Fitting a minibinder to a Campylobacter DUF4878 protein

The surface we are looking at belongs to a DUF4878 domain-containing protein from Campylobacter. It is largely helical, a mixture of hydrophobic and charged side chains, with loops and strands completing the patch that our 80-residue minibinder covers.

Here is the target: MAYGSSNPEDLAKNFTKDLYSGDTKSVMSYIDLSEAKSDEEKTFVSDKITQVVAENAAKAKRMGGVKDIQIEEKTINKDSAKIRVLVLFNNDNNQSSNVFLAKKDRKWLVLLK

And here is the starting binder: MIDYDKLYEEVRRELSFVKDEESLRKVVRRALKRNKIEVPENLEEAVREMRRVVRDFKRFERRYVGRIYRMGGLPVPEED

In silico complex, binder last:
Amino acid sequence: MAYGSSNPEDLAKNFTKDLYSGDTKSVMSYIDLSEAKSDEEKTFVSDKITQVVAENAAKAKRMGGVKDIQIEEKTINKDSAKIRVLVLFNNDNNQSSNVFLAKKDRKWLVLLK
Amino acid sequence: MIDYDKLYEEVRRELSFVKDEESLRKVVRRALKRNKIEVPENLEEAVREMRRVVRDFKRFERRYVGRIYRMGGLPVPEED
């Protein structure tokens, strides 16, 4: 469930946190799914996102859990953003990833890019 | 007159089982029987229509799998 985050930084961090905690419902709620038109397209996307969330949660568990989430870089425009998020794990490994976001109807959403 | 809305729904639920022409024909034949539609007279037209549904969905799959995995920061799985 999106809290109606007012900025893309908080959304990118919350999305990343929920991705590694296995919270598929919250992750799904952040994503712009409008390109999936038919029921079968929606089901396909939903199933794959569930799979990706489970894989990330398993990865985090193998690394002792998430220690911290930081923003490494950001480019924020009026209606779009690209935020590079750094995840630190308790086993001293880390991983960076890019979160792409757009503002639609006064609400920031994560994009499938 | 075929109720293609019902056929679309039934074929869509079985898209993962459609690997080739034979499996498509089996799925369509089964759907026609469930809807009490005469198979000999309608099979080829129904298969032709459903082949388009399958093609469009496979195109969607190819387009979006990589995008979903990249969103998760994971390597894209190899194509089956």

Every structure and every shift in binding that follows comes from computation, and none has been checked by measurement.

The binder lays its third helix across the site, while its first helix reaches target E40. We compare each mutant with the reference, the best design so far, beginning with the starting binder.

R67E with I68M is expected to weaken binding greatly. In the reference's third helix, R67 forms a salt bridge with target E35, and I68 rests against target V45, K48, I49 and L112. Glutamate could repel E35, but the mutant has no reliable pose, and we cannot separate the swaps.

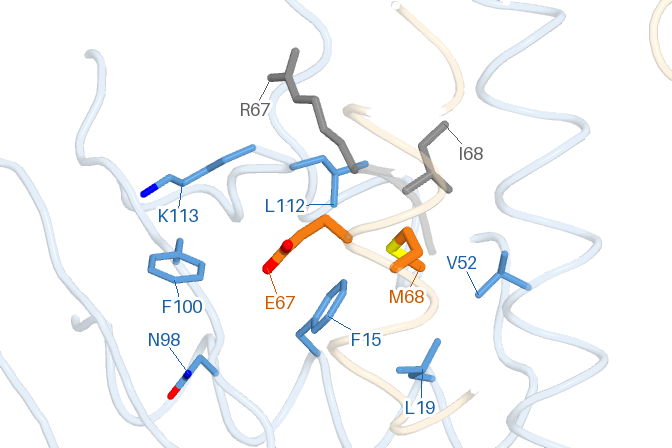
R67E and I68M appear near target V52, L112 and K113, with old side chains gray, new ones orange and target residues blue. The close-ups each come from a single predicted structure, whose polar contacts are dashed; the text follows the consensus of the predictions, so the two can differ.

The binder bearing E61M and I68M is predicted to stick far worse than the reference. Binder E61 normally touches target F44, and again no convincing pose emerges. The shared I68M is a suspect, though it is never tested alone.

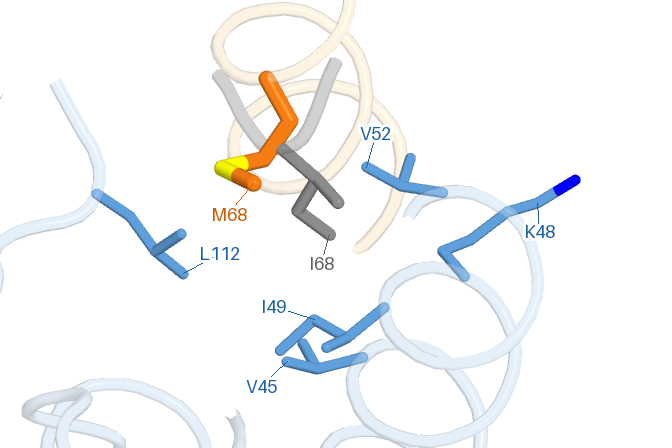
I68M is laid onto the earlier pose among target V45, K48, I49, V52 and L112.

For Y64R with R70M, the computed verdict is strongly unfavorable. Binder Y64 hydrogen-bonds to target E35, and R70 to the backbone of target K113. Methionine's side chain cannot donate such a bond, but without a dependable pose the cause stays open.

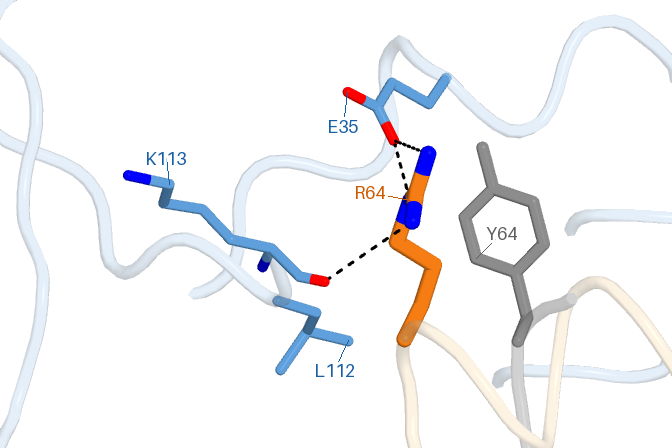
Y64R is shown with target E35, L112 and K113.

E9M is expected to leave binding about as it is. This first-helix glutamate has no steady contact, whereas methionine touches target E40. Binder D3 also comes near that like-charged residue, perhaps cancelling any benefit. We keep the reference.

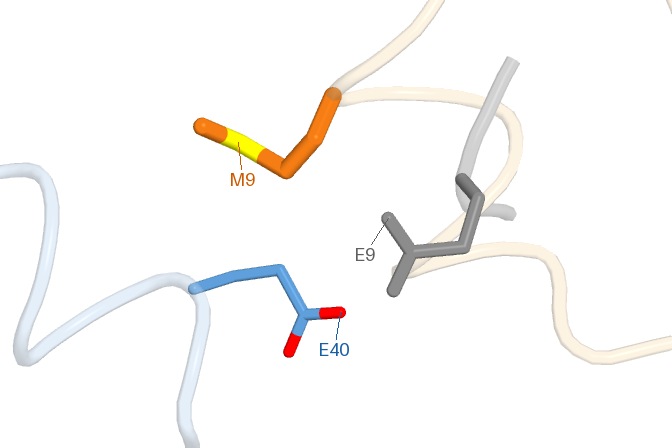
E9M sits beside target E40, with the old binder laid onto the new pose.

The binder bearing D5L is predicted to stick better than the reference. Where aspartate makes no lasting contact from the first helix, leucine leans on target E40, and binder E9 joins it. Removing a negative charge near a glutamate while adding packing plausibly helps. We carry D5L forward.

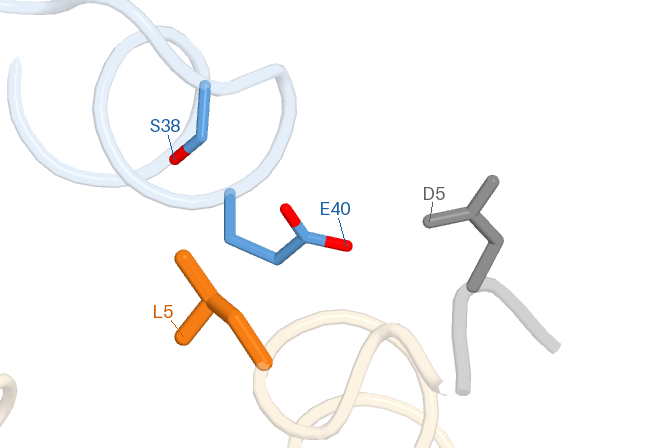
D5L appears with target S38 and E40, the old binder laid onto the new pose.

Looking at R70E with L74Y, the predicted verdict is strongly unfavorable. Binder R70 loses the side chain that bonds to target K113, and L74, in the loop after the third helix, gains bulk where it meets target V52, E55 and N56. Either could matter, since the mutant cannot be placed reliably.

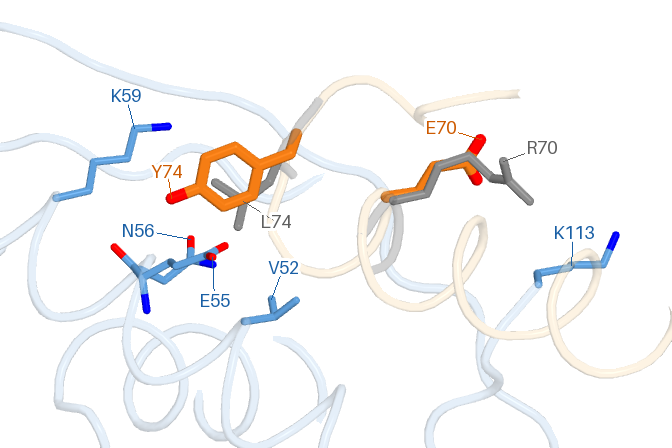
R70E and L74Y are drawn with target V52, E55, N56, K59 and K113.

G72L is expected to weaken binding sharply. This glycine ends the third helix, its backbone hydrogen-bonded to target N56. We get no trustworthy pose, but leucine is probably too large for so close an approach.

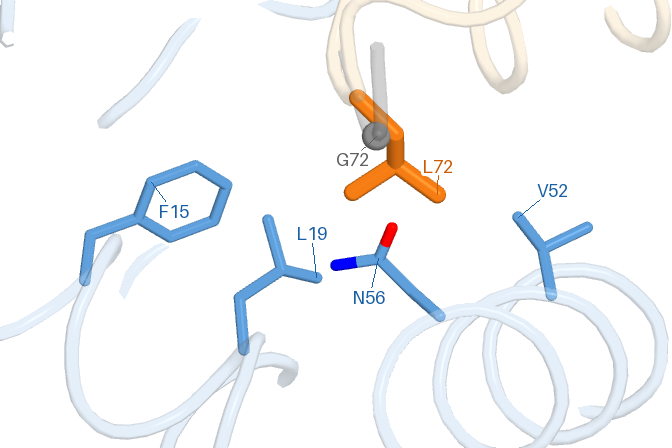
G72L is shown among target F15, L19, V52 and N56.

With F60R, the binder is predicted to stick about as well as the reference, which stays. Phenylalanine touches target A36, E41, F44 and V45, while arginine keeps only E41. Binder Y64 moves its hydrogen bond from target E35 to E41 and picks up F44, which may compensate.

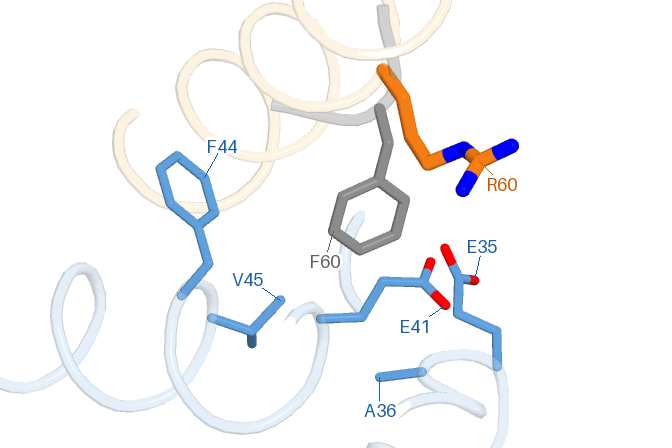
F60R appears with target E35, A36, E41, F44 and V45.

For L5N with Y69F, the computed verdict is neutral, and neither is kept. Binder position 5 lets go of target E40 as binder Y8 takes it up. Either ring at 69 touches target V52, suggesting that the hydroxyl is dispensable here.

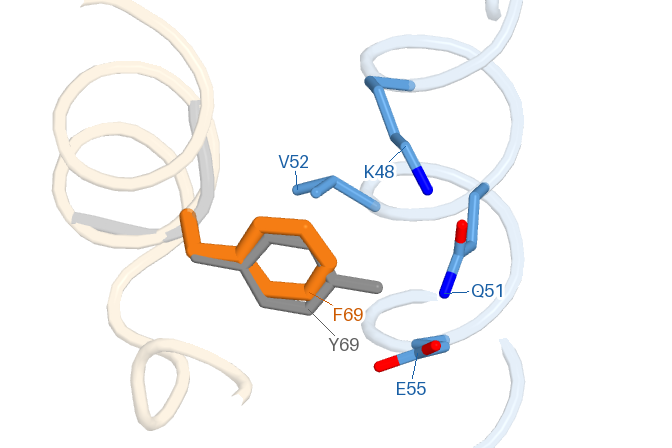
Y69F is drawn beside target K48, Q51, V52 and E55.

Y64L with I68Y is expected to weaken binding severely. Leucine cannot make Y64's hydrogen bond to target E35, and tyrosine may crowd I68's place among target V45, I49, V52 and L112. There is no reliable pose to check either idea.

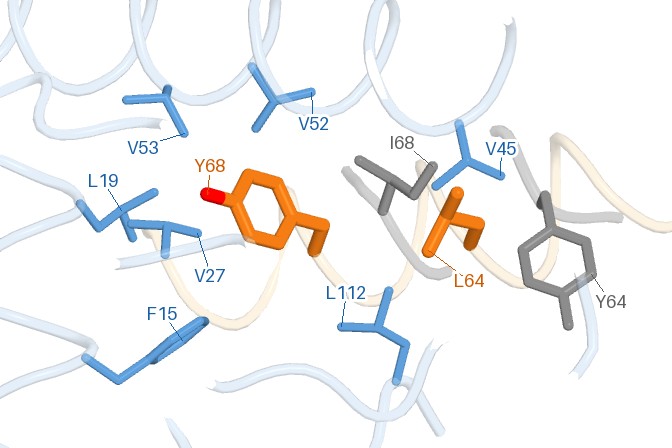
Y64L and I68Y are shown with target residues including V45, V52 and L112.

The binder bearing E9M and F57Y is predicted to stick better, and becomes the reference. Position 9 releases target E40, while third-helix position 57 moves from target E40 and E41 to F44. Target E41 gains a salt bridge from binder R63 and a hydrogen bond from binder Y64. E9M was neutral earlier, which hints at F57Y, but that was a different background.

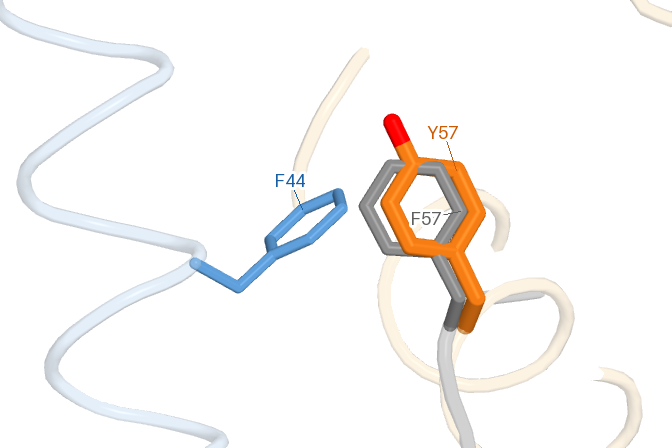
F57Y appears with target F44, the old binder laid onto the new pose.

Looking at V65L, the modelled verdict is strongly unfavorable. This third-helix valine touches target F44 and K48, whereas leucine meets V45, K48 and L112. The binder shifts, and both of those bonds to target E41 disappear. The longer side chain seems to disturb how the helix sits.

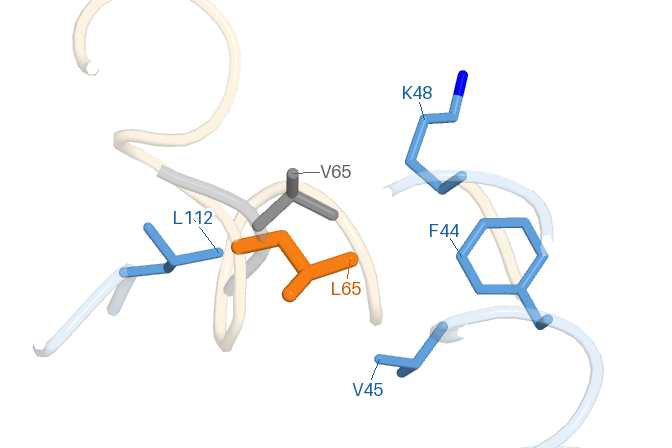
V65L is drawn with target F44, V45, K48 and L112, the old binder laid onto the new pose.

R67E with G72A is expected to weaken binding. Binder position 67 still touches target L112 and K113, but loses its salt bridge to E35 and its hydrogen bond to the L112 backbone. Alanine adds contact with target L19 and V52, so the charge reversal looks the likelier cost.

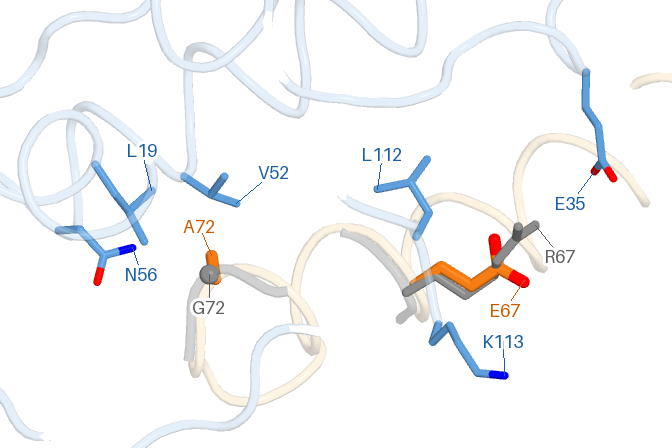
R67E and G72A appear with target L19, E35, V52, N56, L112 and K113.

The binder bearing I68Y and L74I is predicted to stick far worse than the reference. Tyrosine loses I68's contact with target V52, and position 74 leaves target V52, E55 and N56 for K59. Both remain largely hydrophobic, so shape may be the trouble at either site.

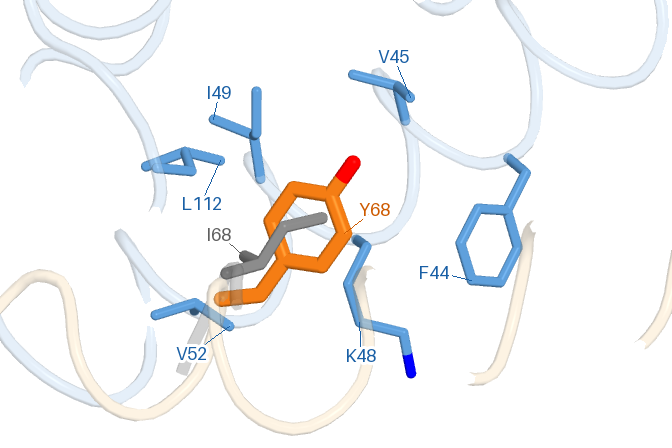
I68Y is shown among target F44, V45, K48, I49, V52 and L112.

For V65L with R67Q, the computed verdict is strongly unfavorable. Position 65 trades target F44 for V45, and the binder shifts again. Glutamine has a backbone hydrogen bond with target L112 but lacks the charge for arginine's salt bridge to target E35. Given its showing alone, V65L could be explanation enough.

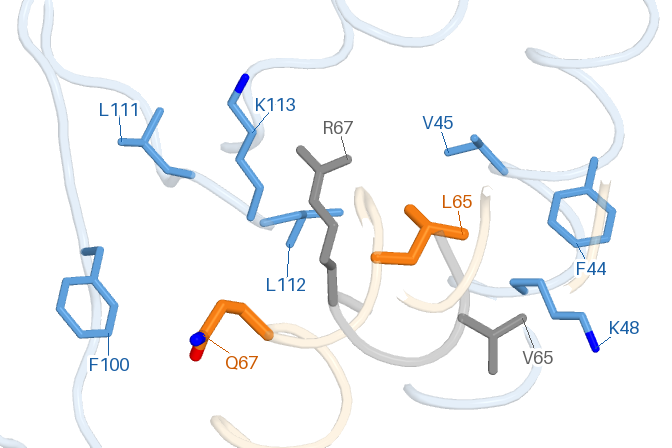
V65L and R67Q are drawn near target F44, V45, K48, L112 and K113.

V65L with G72A is expected to improve binding, and we keep both. Leucine gives up target F44 and touches only K48. Alanine preserves the backbone bond to target N56 and adds packing against L19 and V52. Since V65L alone fares so poorly against the same reference, alanine makes the difference, perhaps by filling a small gap and steadying the helix.

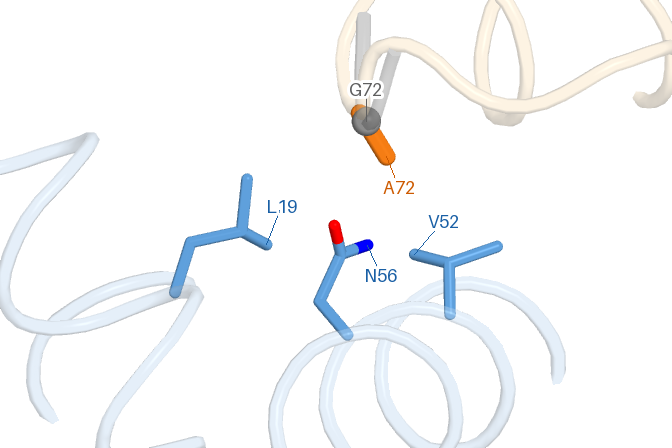
G72A appears beside target L19, V52 and N56.

The binder bearing Y57F and I68V is predicted to stick better than the reference, so both stay. The restored phenylalanine leaves target F44 for E40 and E41. Valine gives up target V45 but holds K48, I49, V52 and L112, while binder L5 and M9 now meet target E40. The helices may settle more comfortably, though neither swap can claim the credit alone.

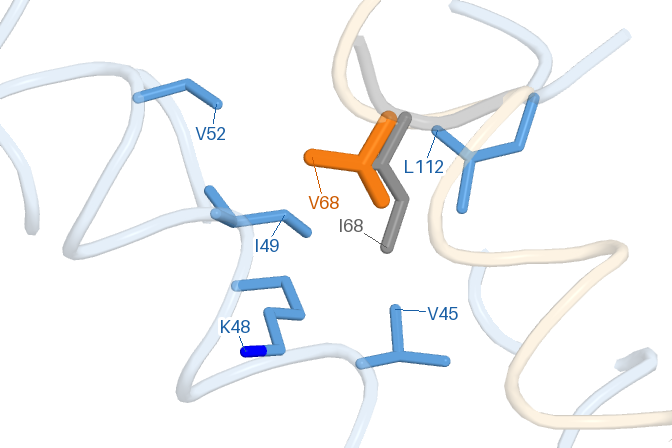
I68V is shown among target V45, K48, I49, V52 and L112.

That mutant is our best overall, predicted to bind far better than the start, with a confidently modelled interface. It carries D5L, E9M, V65L, I68V and G72A.

Here is its sequence: MIDYLKLYMEVRRELSFVKDEESLRKVVRRALKRNKIEVPENLEEAVREMRRVVRDFKRFERRYLGRVYRMAGLPVPEED

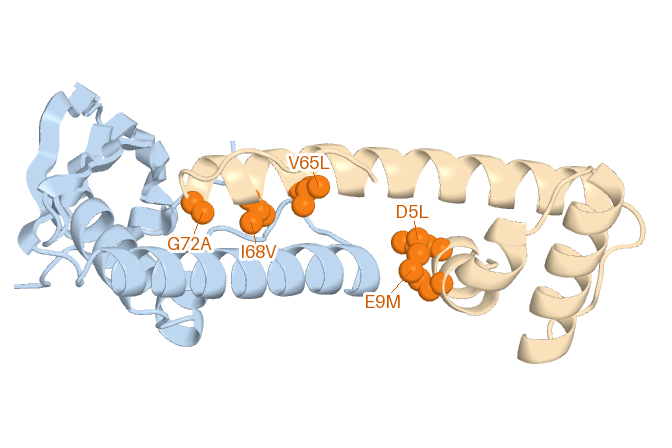
The whole final complex has the target pale blue, the binder pale orange and the side chains that differ from the start as orange spheres.

So what does this target want? The predictions favor a third helix with compact hydrophobic side chains near target V52: valine or isoleucine at binder position 68, and alanine at 72. Leucine at 65 is favored only alongside that alanine. Around them, the best design keeps M71 against target F15, I31, V110 and L112, an aromatic ring at 69, and leucine at 74.

The favored polar partners are binder R67 and Y64 for target E35, and binder R70 for the backbone of target K113, although none was swapped alone. Near target E40, the predictions prefer leucine to aspartate at binder position 5 and accept either ring tried at 57, while 60 tolerates arginine. They argue against leucine at 72 and, on the evidence of paired swaps, against methionine or tyrosine at 68 and against giving up the positive charge at 67 or 70.